Design review of a minibinder against a Pseudonocardiaceae 3D domain-containing protein

The target is a 3D domain-containing protein from Pseudonocardiaceae, possibly a single domain of it.

Target sequence: MPNAVGTITFYAAEDNDPPGSREIAFPEVLHGRAGGTGTFADPLTFAAADGVFAPGTRIYVPDVKRYFILEDTCATCSGSHIDLWVGPATDSAVLDCEDALTHDDARPYEVAPPPTLPVTPGDLYRSGTCFKP

Starting binder sequence: DEELLEILGFDESDLPENGMAVELSKNPNEILEKLKEKYEVEEGKNKDIYSFKAGNYTVYIFKLESDGKWYLEIYEEQ

Predicted starting complex, target first:
Amino acid sequence: MPNAVGTITFYAAEDNDPPGSREIAFPEVLHGRAGGTGTFADPLTFAAADGVFAPGTRIYVPDVKRYFILEDTCATCSGSHIDLWVGPATDSAVLDCEDALTHDDARPYEVAPPPTLPVTPGDLYRSGTCFKP
Amino acid sequence: DEELLEILGFDESDLPENGMAVELSKNPNEILEKLKEKYEVEEGKNKDIYSFKAGNYTVYIFKLESDGKWYLEIYEEQ
Repeated sequence: MPNAVGTITFYAAEDNDPPGSREIAFPEVLHGRAGGTGTFADPLTFAAADGVFAPGTRIYVPDVKRYFILEDTCATCSGSHIDLWVGPATDSAVLDCEDALTHDDARPYEVAPPPTLPVTPGDLYRSGTCFKP
Repeated sequence: DEELLEILGFDESDLPENGMAVELSKNPNEILEKLKEKYEVEEGKNKDIYSFKAGNYTVYIFKLESDGKWYLEIYEEQ
């Protein structure tokens, strides 16, 4: 049951510096680099403002039916703003997918979620196909 | 695959959807020895998660600290 509300944005390797980078702030947590499948045991990387979540914090985001784990920092984020990894794509169409997934208002999510929630596993964007809720 | 289901205590019709976790009723200690005989089981640092490959599937067995229960998750690579 959601217990947090915040701005939800998305990023891919195309958005990083340098573009294509999968480097994360806390490589010791799980993946070493941005990754995951979105399941409870293998959650996708997410980023947030430094110090807001402990590294390794797991969340569930109903909008995209996937689990995420805190492995990265987001310099432009504050408070409950979460930045969700969509995949390693570097083509410009990934940016259109990020825009399509992003809501204008704050969205609900669940910190420390149970493992039995519905999951649509895999990258949010892959080979021109964007997840459609 | 049939041997894996017997070890885990599942019928083929009871398998969870891809990537969804279900509660494991068996004690992991009871089944882990049998799994290690057949699979290369990786153990997490705190002994709260185990994983292995079974064909095209990755199998996770993990403990949720908040309820003390063990769960099974099976993921098939896309």

Every structure and outcome here comes from computation, and none has been measured in an assay.

In the first step, the binder is changed by Y60R, with no net effect on predicted binding. Y60, on the binder's second strand, rests against the target's A41. Arginine keeps that contact and adds a salt bridge to the target's D42, but the charge pair brings no evident gain. The starting sequence remains the working design.

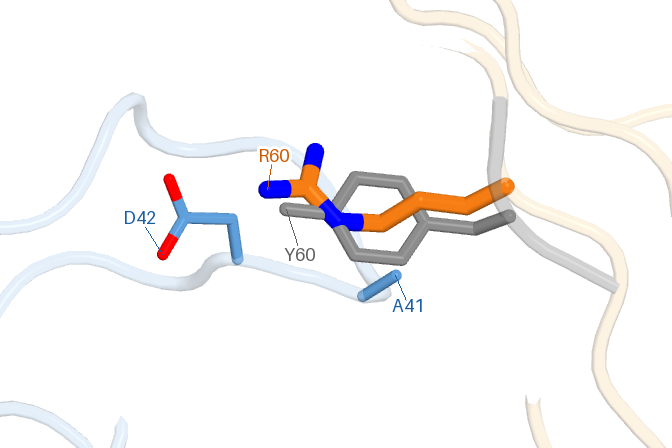
Y60R beside the target's A41 and D42, with the old side chain in gray, the new one in orange and target residues in blue. Throughout, dashed lines are the polar contacts of just the one model drawn; the description keeps to bonds found in a majority of the models.

Predicted binding after E73D is far weaker. From the binder's third strand, E73 hydrogen bonds to the target's T39 and to the backbone of F40 and A41, all in one loop. With aspartate, the binder finds no reliable placement. The charge is unchanged and the side chain is one carbon shorter, so reach is the likely problem. E73 stays.

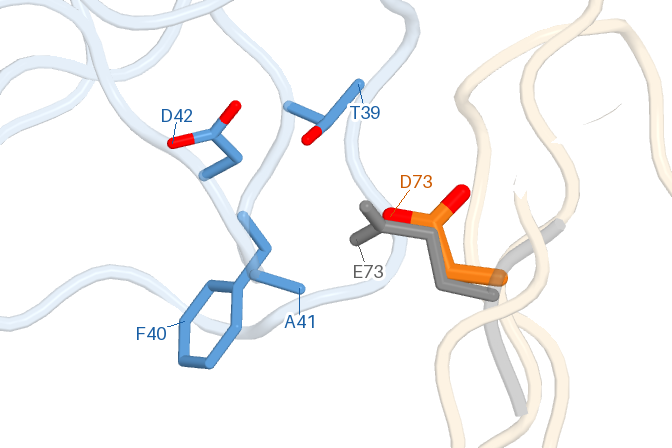
E73D with the target's T39, F40, A41 and D42.

According to the prediction, Y60A+E73A makes the binder far worse at holding the target. The alanines remove both the ring against the target's A41 and the group that hydrogen bonds to its loop, and again no dependable complex emerges. The loss at 73 might suffice, though the pair cannot show this. Neither replacement is kept.

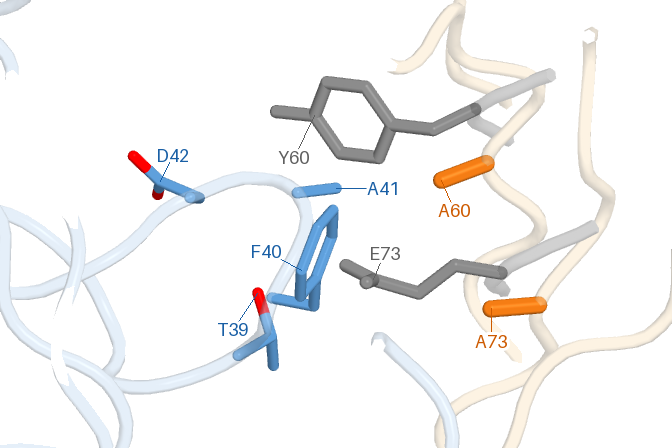
Y60A+E73A with the target's T39 through D42.

Once N46L is in place, the binder is predicted to bind more tightly. N46, in a binder loop, has no lasting contact with the target, whereas leucine lies against the target's L30 and I69. The binder's K45 also meets L30, and its I49 meets A41. Covering these hydrophobic side chains with another plausibly extends the interface. N46L enters the working design.

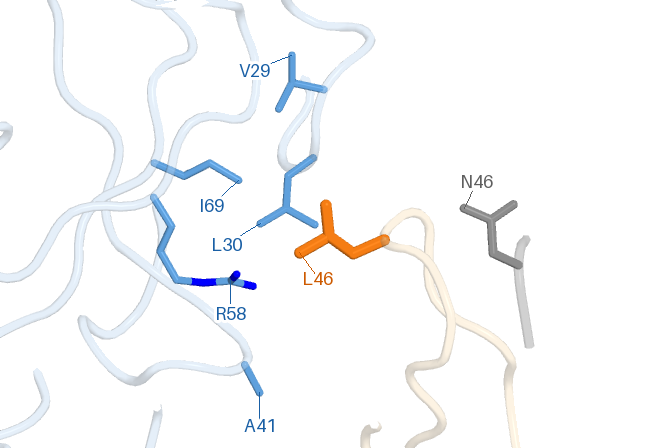
N46L near the target's L30, R58 and I69, with the old binder overlaid on the new pose.

The next replacement is L46I, and predicted binding is essentially unchanged. Isoleucine, which branches closer to the backbone, keeps the target's L30 but misses I69. The binder's I49 leaves the target's A41, while its K45 gains a hydrogen bond to the backbone of the target's P27. These changes may offset each other. Leucine stays.

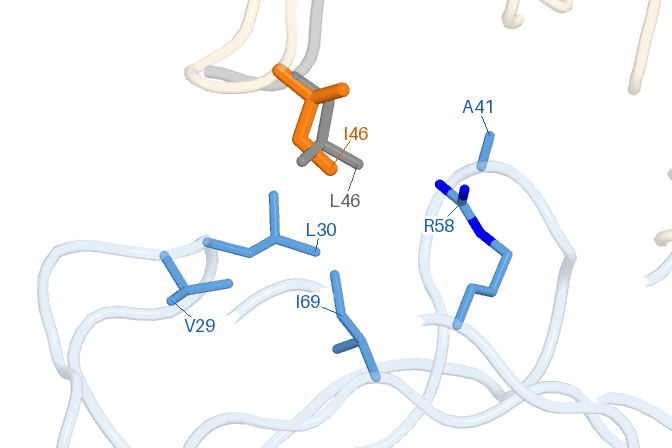
L46I near the target's V29, L30 and I69.

Modelled binding after L64Y+Y75V is stronger. On the binder's second strand, L64 touches the target's F40 and P115, and tyrosine adds P114, a reasonable match because aromatic rings sit well against prolines. On the third strand, valine trades Y75's contacts with the target's T37 and P121 for one with T39. The binder's M20 also reaches the target's L117. Neither replacement can take the credit alone, and both are carried forward.

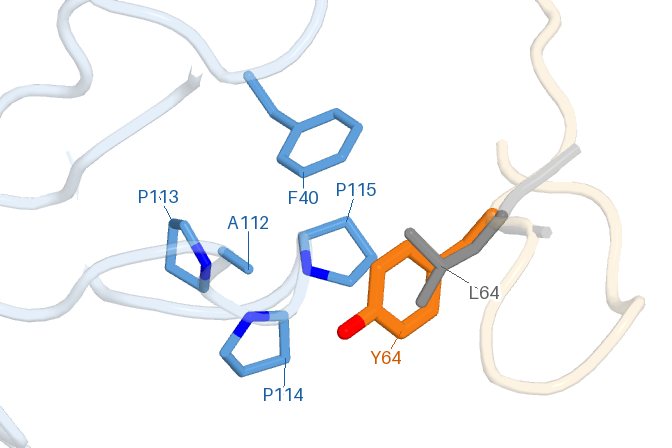
L64Y with the target's F40 and A112 through P115.

I49K is predicted to make the binder worse at holding the target. I49, on the binder's first strand, lies against the target's A41. Lysine keeps the contact and hydrogen bonds to that residue's backbone, but the binder's L46 loses the target's I69 and its E73 fits less closely against T39. New hydrogen bonds here and at the binder's K45 and Y60 apparently do not repay the lost packing. I49 is retained.

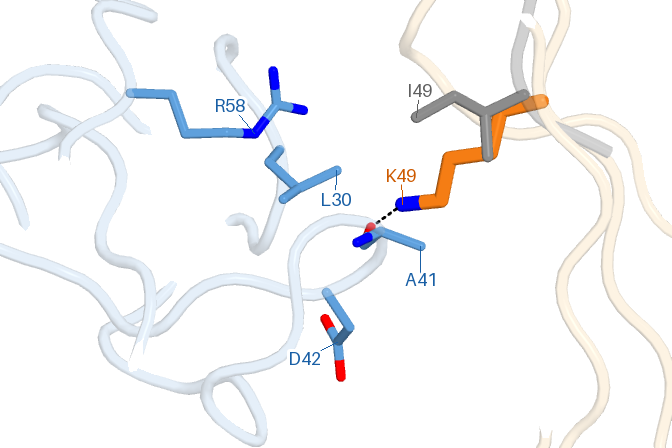
I49K with the target's L30, A41, D42 and R58.

With L46I+Y64D, the binder is expected to bind about as before. Isoleucine again keeps the target's L30 and loses I69, while aspartate keeps P115 and loses F40 and P114. The binder's K45 picks up the target's V29 and the backbone of P27, which may compensate. Since L46I alone is neutral, the ring at 64 seems less important than its contacts suggest. The working design is unchanged.

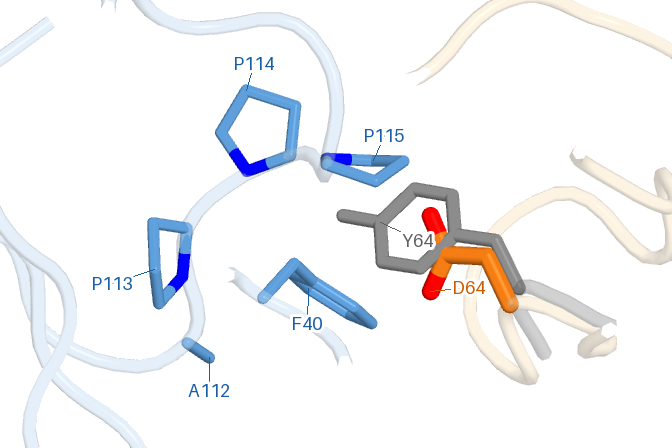
Y64D with the target's F40 and A112 through P115.

The binder is next changed by N18H, which impairs predicted binding. N18, in a binder loop, only grazes the target's V119 and P121. Histidine settles against P121, and no contact is lost elsewhere, so the contacts leave the decline unexplained. N18 stays.

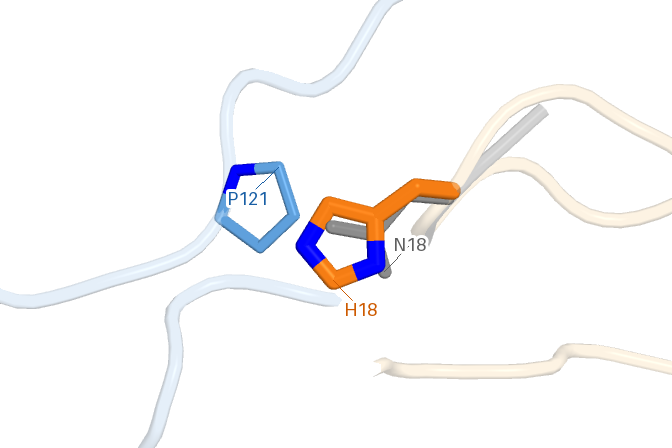
N18H beside the target's P121.

Computed binding after N18F+G19F is far weaker. Both original residues just brush the target around V119 and P121. The binder's F18 finds no stable partner, and F19 makes a backbone hydrogen bond to the target's V119. Meanwhile the binder's M20 loses the target's L117 and V119, and its E73 loses the hydrogen bond to T39. Two bulky rings, one replacing a flexible glycine, may distort this loop. The pair is dropped.

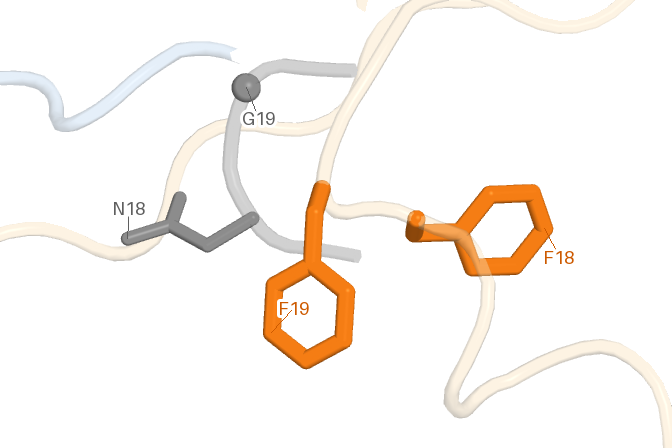
N18F+G19F with the old binder overlaid on the new pose and no target residue close enough to draw.

By the prediction, M20L leaves the binder no better or worse at holding the target. M20, in the same binder loop, lies along the target's L117, P118 and V119, while the shorter, branched leucine only skims T116 through P118. Close packing here therefore seems dispensable, at least when the residue remains hydrophobic. Methionine stays.

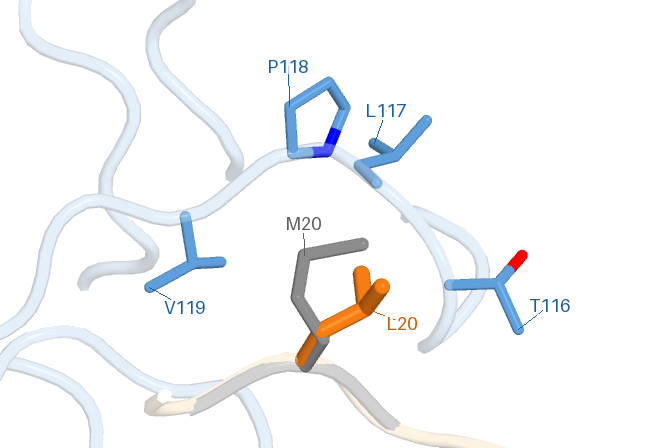
M20L with the target's T116 through V119.

Once Y60S+E73Y is introduced, the modelled binder holds the target far more loosely. Serine gives up Y60's contacts with the target's A41 and D42. Tyrosine at 73 still hydrogen bonds to the target's T39 and A41 and adds the backbone of D42, but the binder's M20, L46 and V75 lose the target's V119, I69 and T39, respectively. The missing ring at 60, the added bulk at 73 or both could be responsible. Neither is kept.

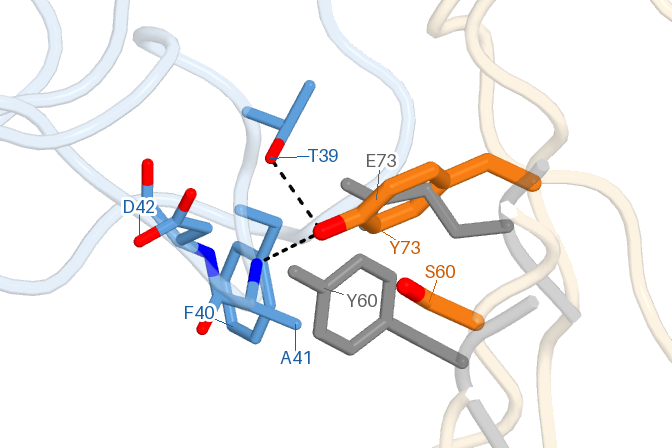
Y60S+E73Y with the target's T39 through D42.

The following step makes E43K+E73Q, and predicted binding is enhanced. Binder position 43 is in a loop and has no persistent target contact with either residue. Glutamine has glutamate's reach, preserves the hydrogen bonds to the target's T39 and A41, and regains the one to the F40 backbone. The binder's V75 also touches the target's T37. Both replacements make the binder less negative, which may suit an acidic target, but their shares cannot be separated here. Both join the working design.

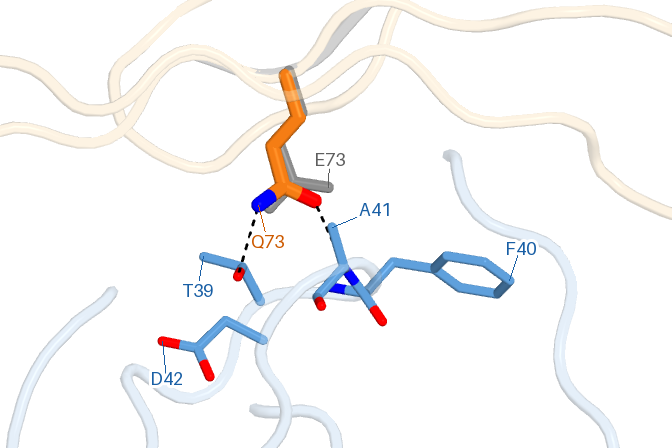
E73Q with the target's T39, F40, A41 and D42.

Predicted binding after Y60R, now made in this newer background, is far weaker. Arginine again touches the target's A41 and forms a salt bridge with D42. However, the binder's Q73 loses its packing against A41, and its V75 leaves the target's T37 and T39. A replacement that was neutral at the start thus seems to unsettle the third strand in this setting. Y60 stays.

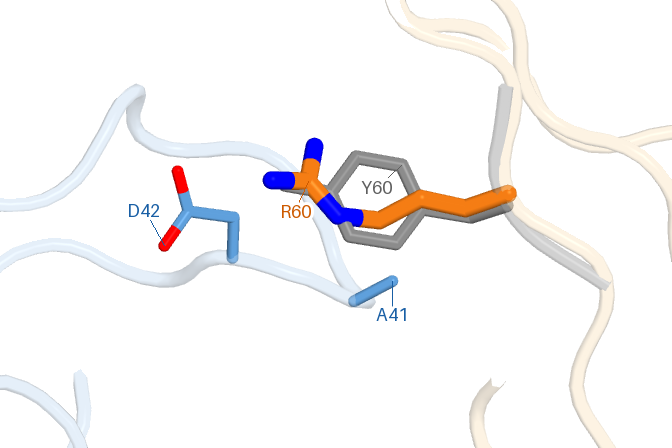
Y60R beside the target's A41 and D42.

According to the prediction, D1M makes the binder better at holding the target. Neither residue at the binder's N-terminus makes a lasting target contact, and the only shift is that the binder's V75 exchanges the target's T37 for P121. Removing another negative charge might help, but the contacts do not account for the gain. D1M is carried forward.

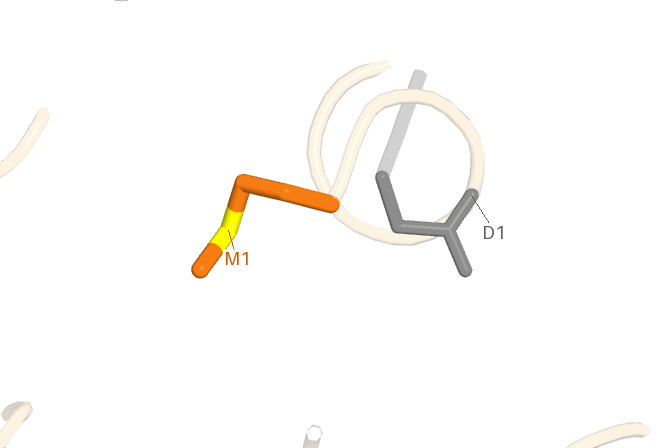
D1M, with no target residue near enough to draw.

With Y60R made on top of that, the binder is predicted to bind far more loosely. The pose shifts, and arginine holds neither of tyrosine's partners, the target's A41 and D42. The binder's M20 loses the target's L117 and V119, and its V75 loses T39. Whether or not the salt bridge forms, arginine never improves on tyrosine, which is retained.

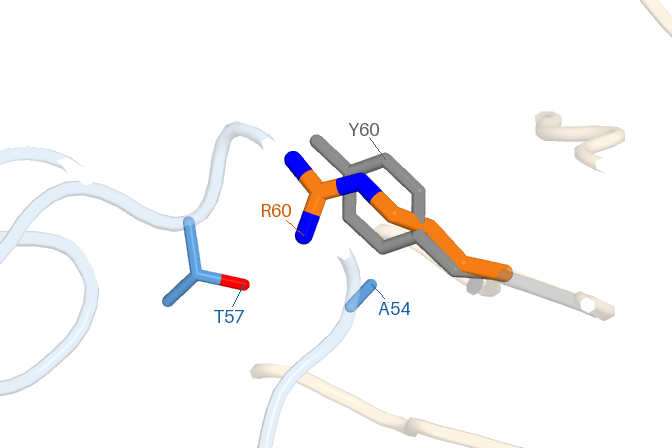
Y60R with the target's A54 and T57, the old binder overlaid on the new pose.

The binder is then changed by Y60G, and predicted binding suffers, though less than with arginine in this background. Glycine has no side chain to meet the target's A41 and D42. The binder's M20 also loses the target's L117 and V119, and its Q73 loses the hydrogen bond to F40. Tyrosine may therefore steady the wider interface, and glycine may also loosen the strand. Y60 stays.

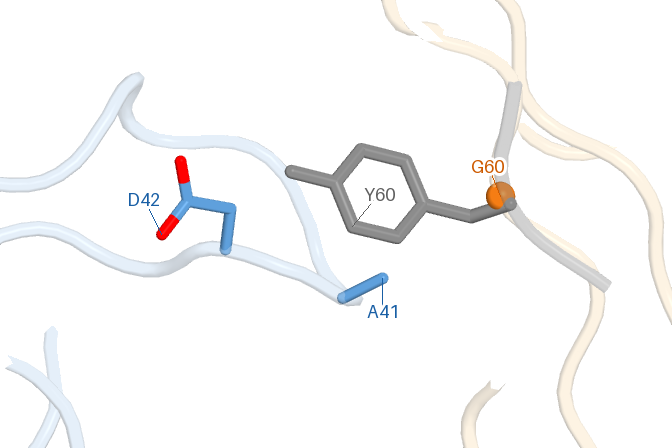
Y60G beside the target's A41 and D42.

Modelled binding after Q73E is about the same. Glutamate keeps the hydrogen bonds to the target's T39, F40 and A41, although packing against T39 lapses and the binder's V75 loses the target's P121. Length and hydrogen bonding appear to matter more here than charge, which cautions against crediting glutamine alone for the gain from E43K+E73Q. Q73 is retained.

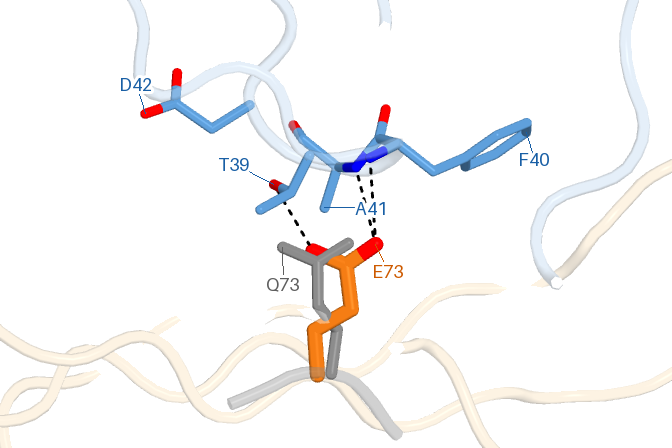
Q73E with the target's T39 through D42.

The best design overall carries D1M+E43K+N46L+L64Y+E73Q+Y75V. It is predicted to bind far better than the starting binder, with a confidently modelled interface.

Final binder sequence: MEELLEILGFDESDLPENGMAVELSKNPNEILEKLKEKYEVEKGKLKDIYSFKAGNYTVYIFKYESDGKWYLQIVEEQ

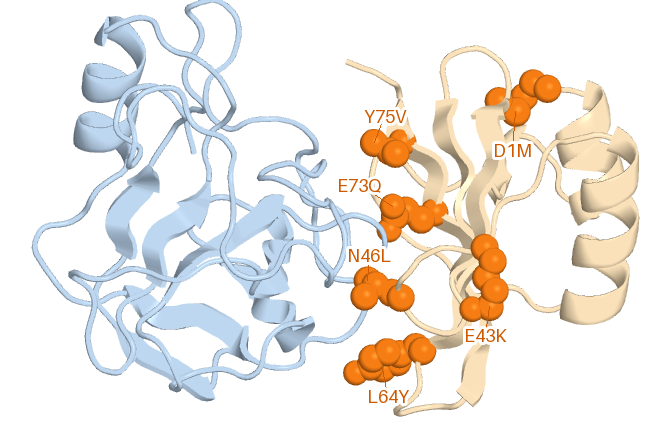
The final complex, with the target in pale blue, the binder in pale orange and side chains that differ from the start as orange spheres.

The predictions favor a binder built around the target's T39 to D42 loop. Binder position 73 needs a polar side chain of glutamine or glutamate length to hydrogen bond with T39 and the F40 and A41 backbone. Around the target's A41, tyrosine is preferred at binder position 60 and isoleucine over lysine at 49. Position 46 benefits from leucine or isoleucine against the target's L30, with leucine also reaching I69.

The binder's M20, A21, F62, Y64 and Y71 cover the target's proline-rich stretch from P114 to V119, while its V75 meets the target's T39 and P121 and its Q78 hydrogen bonds to R126. Of these, 20 and 64 tolerate some change, V75 arrives only with Y64, and the rest are untested. Less negative charge at binder positions 1 and 43 accompanies gains, for uncertain reasons.

The predictions argue against shortening 73, putting small residues or arginine at 60, and adding rings to the loop at 18 and 19. An extra salt bridge or hydrogen bond is not enough to favor a replacement, especially when packing is lost elsewhere.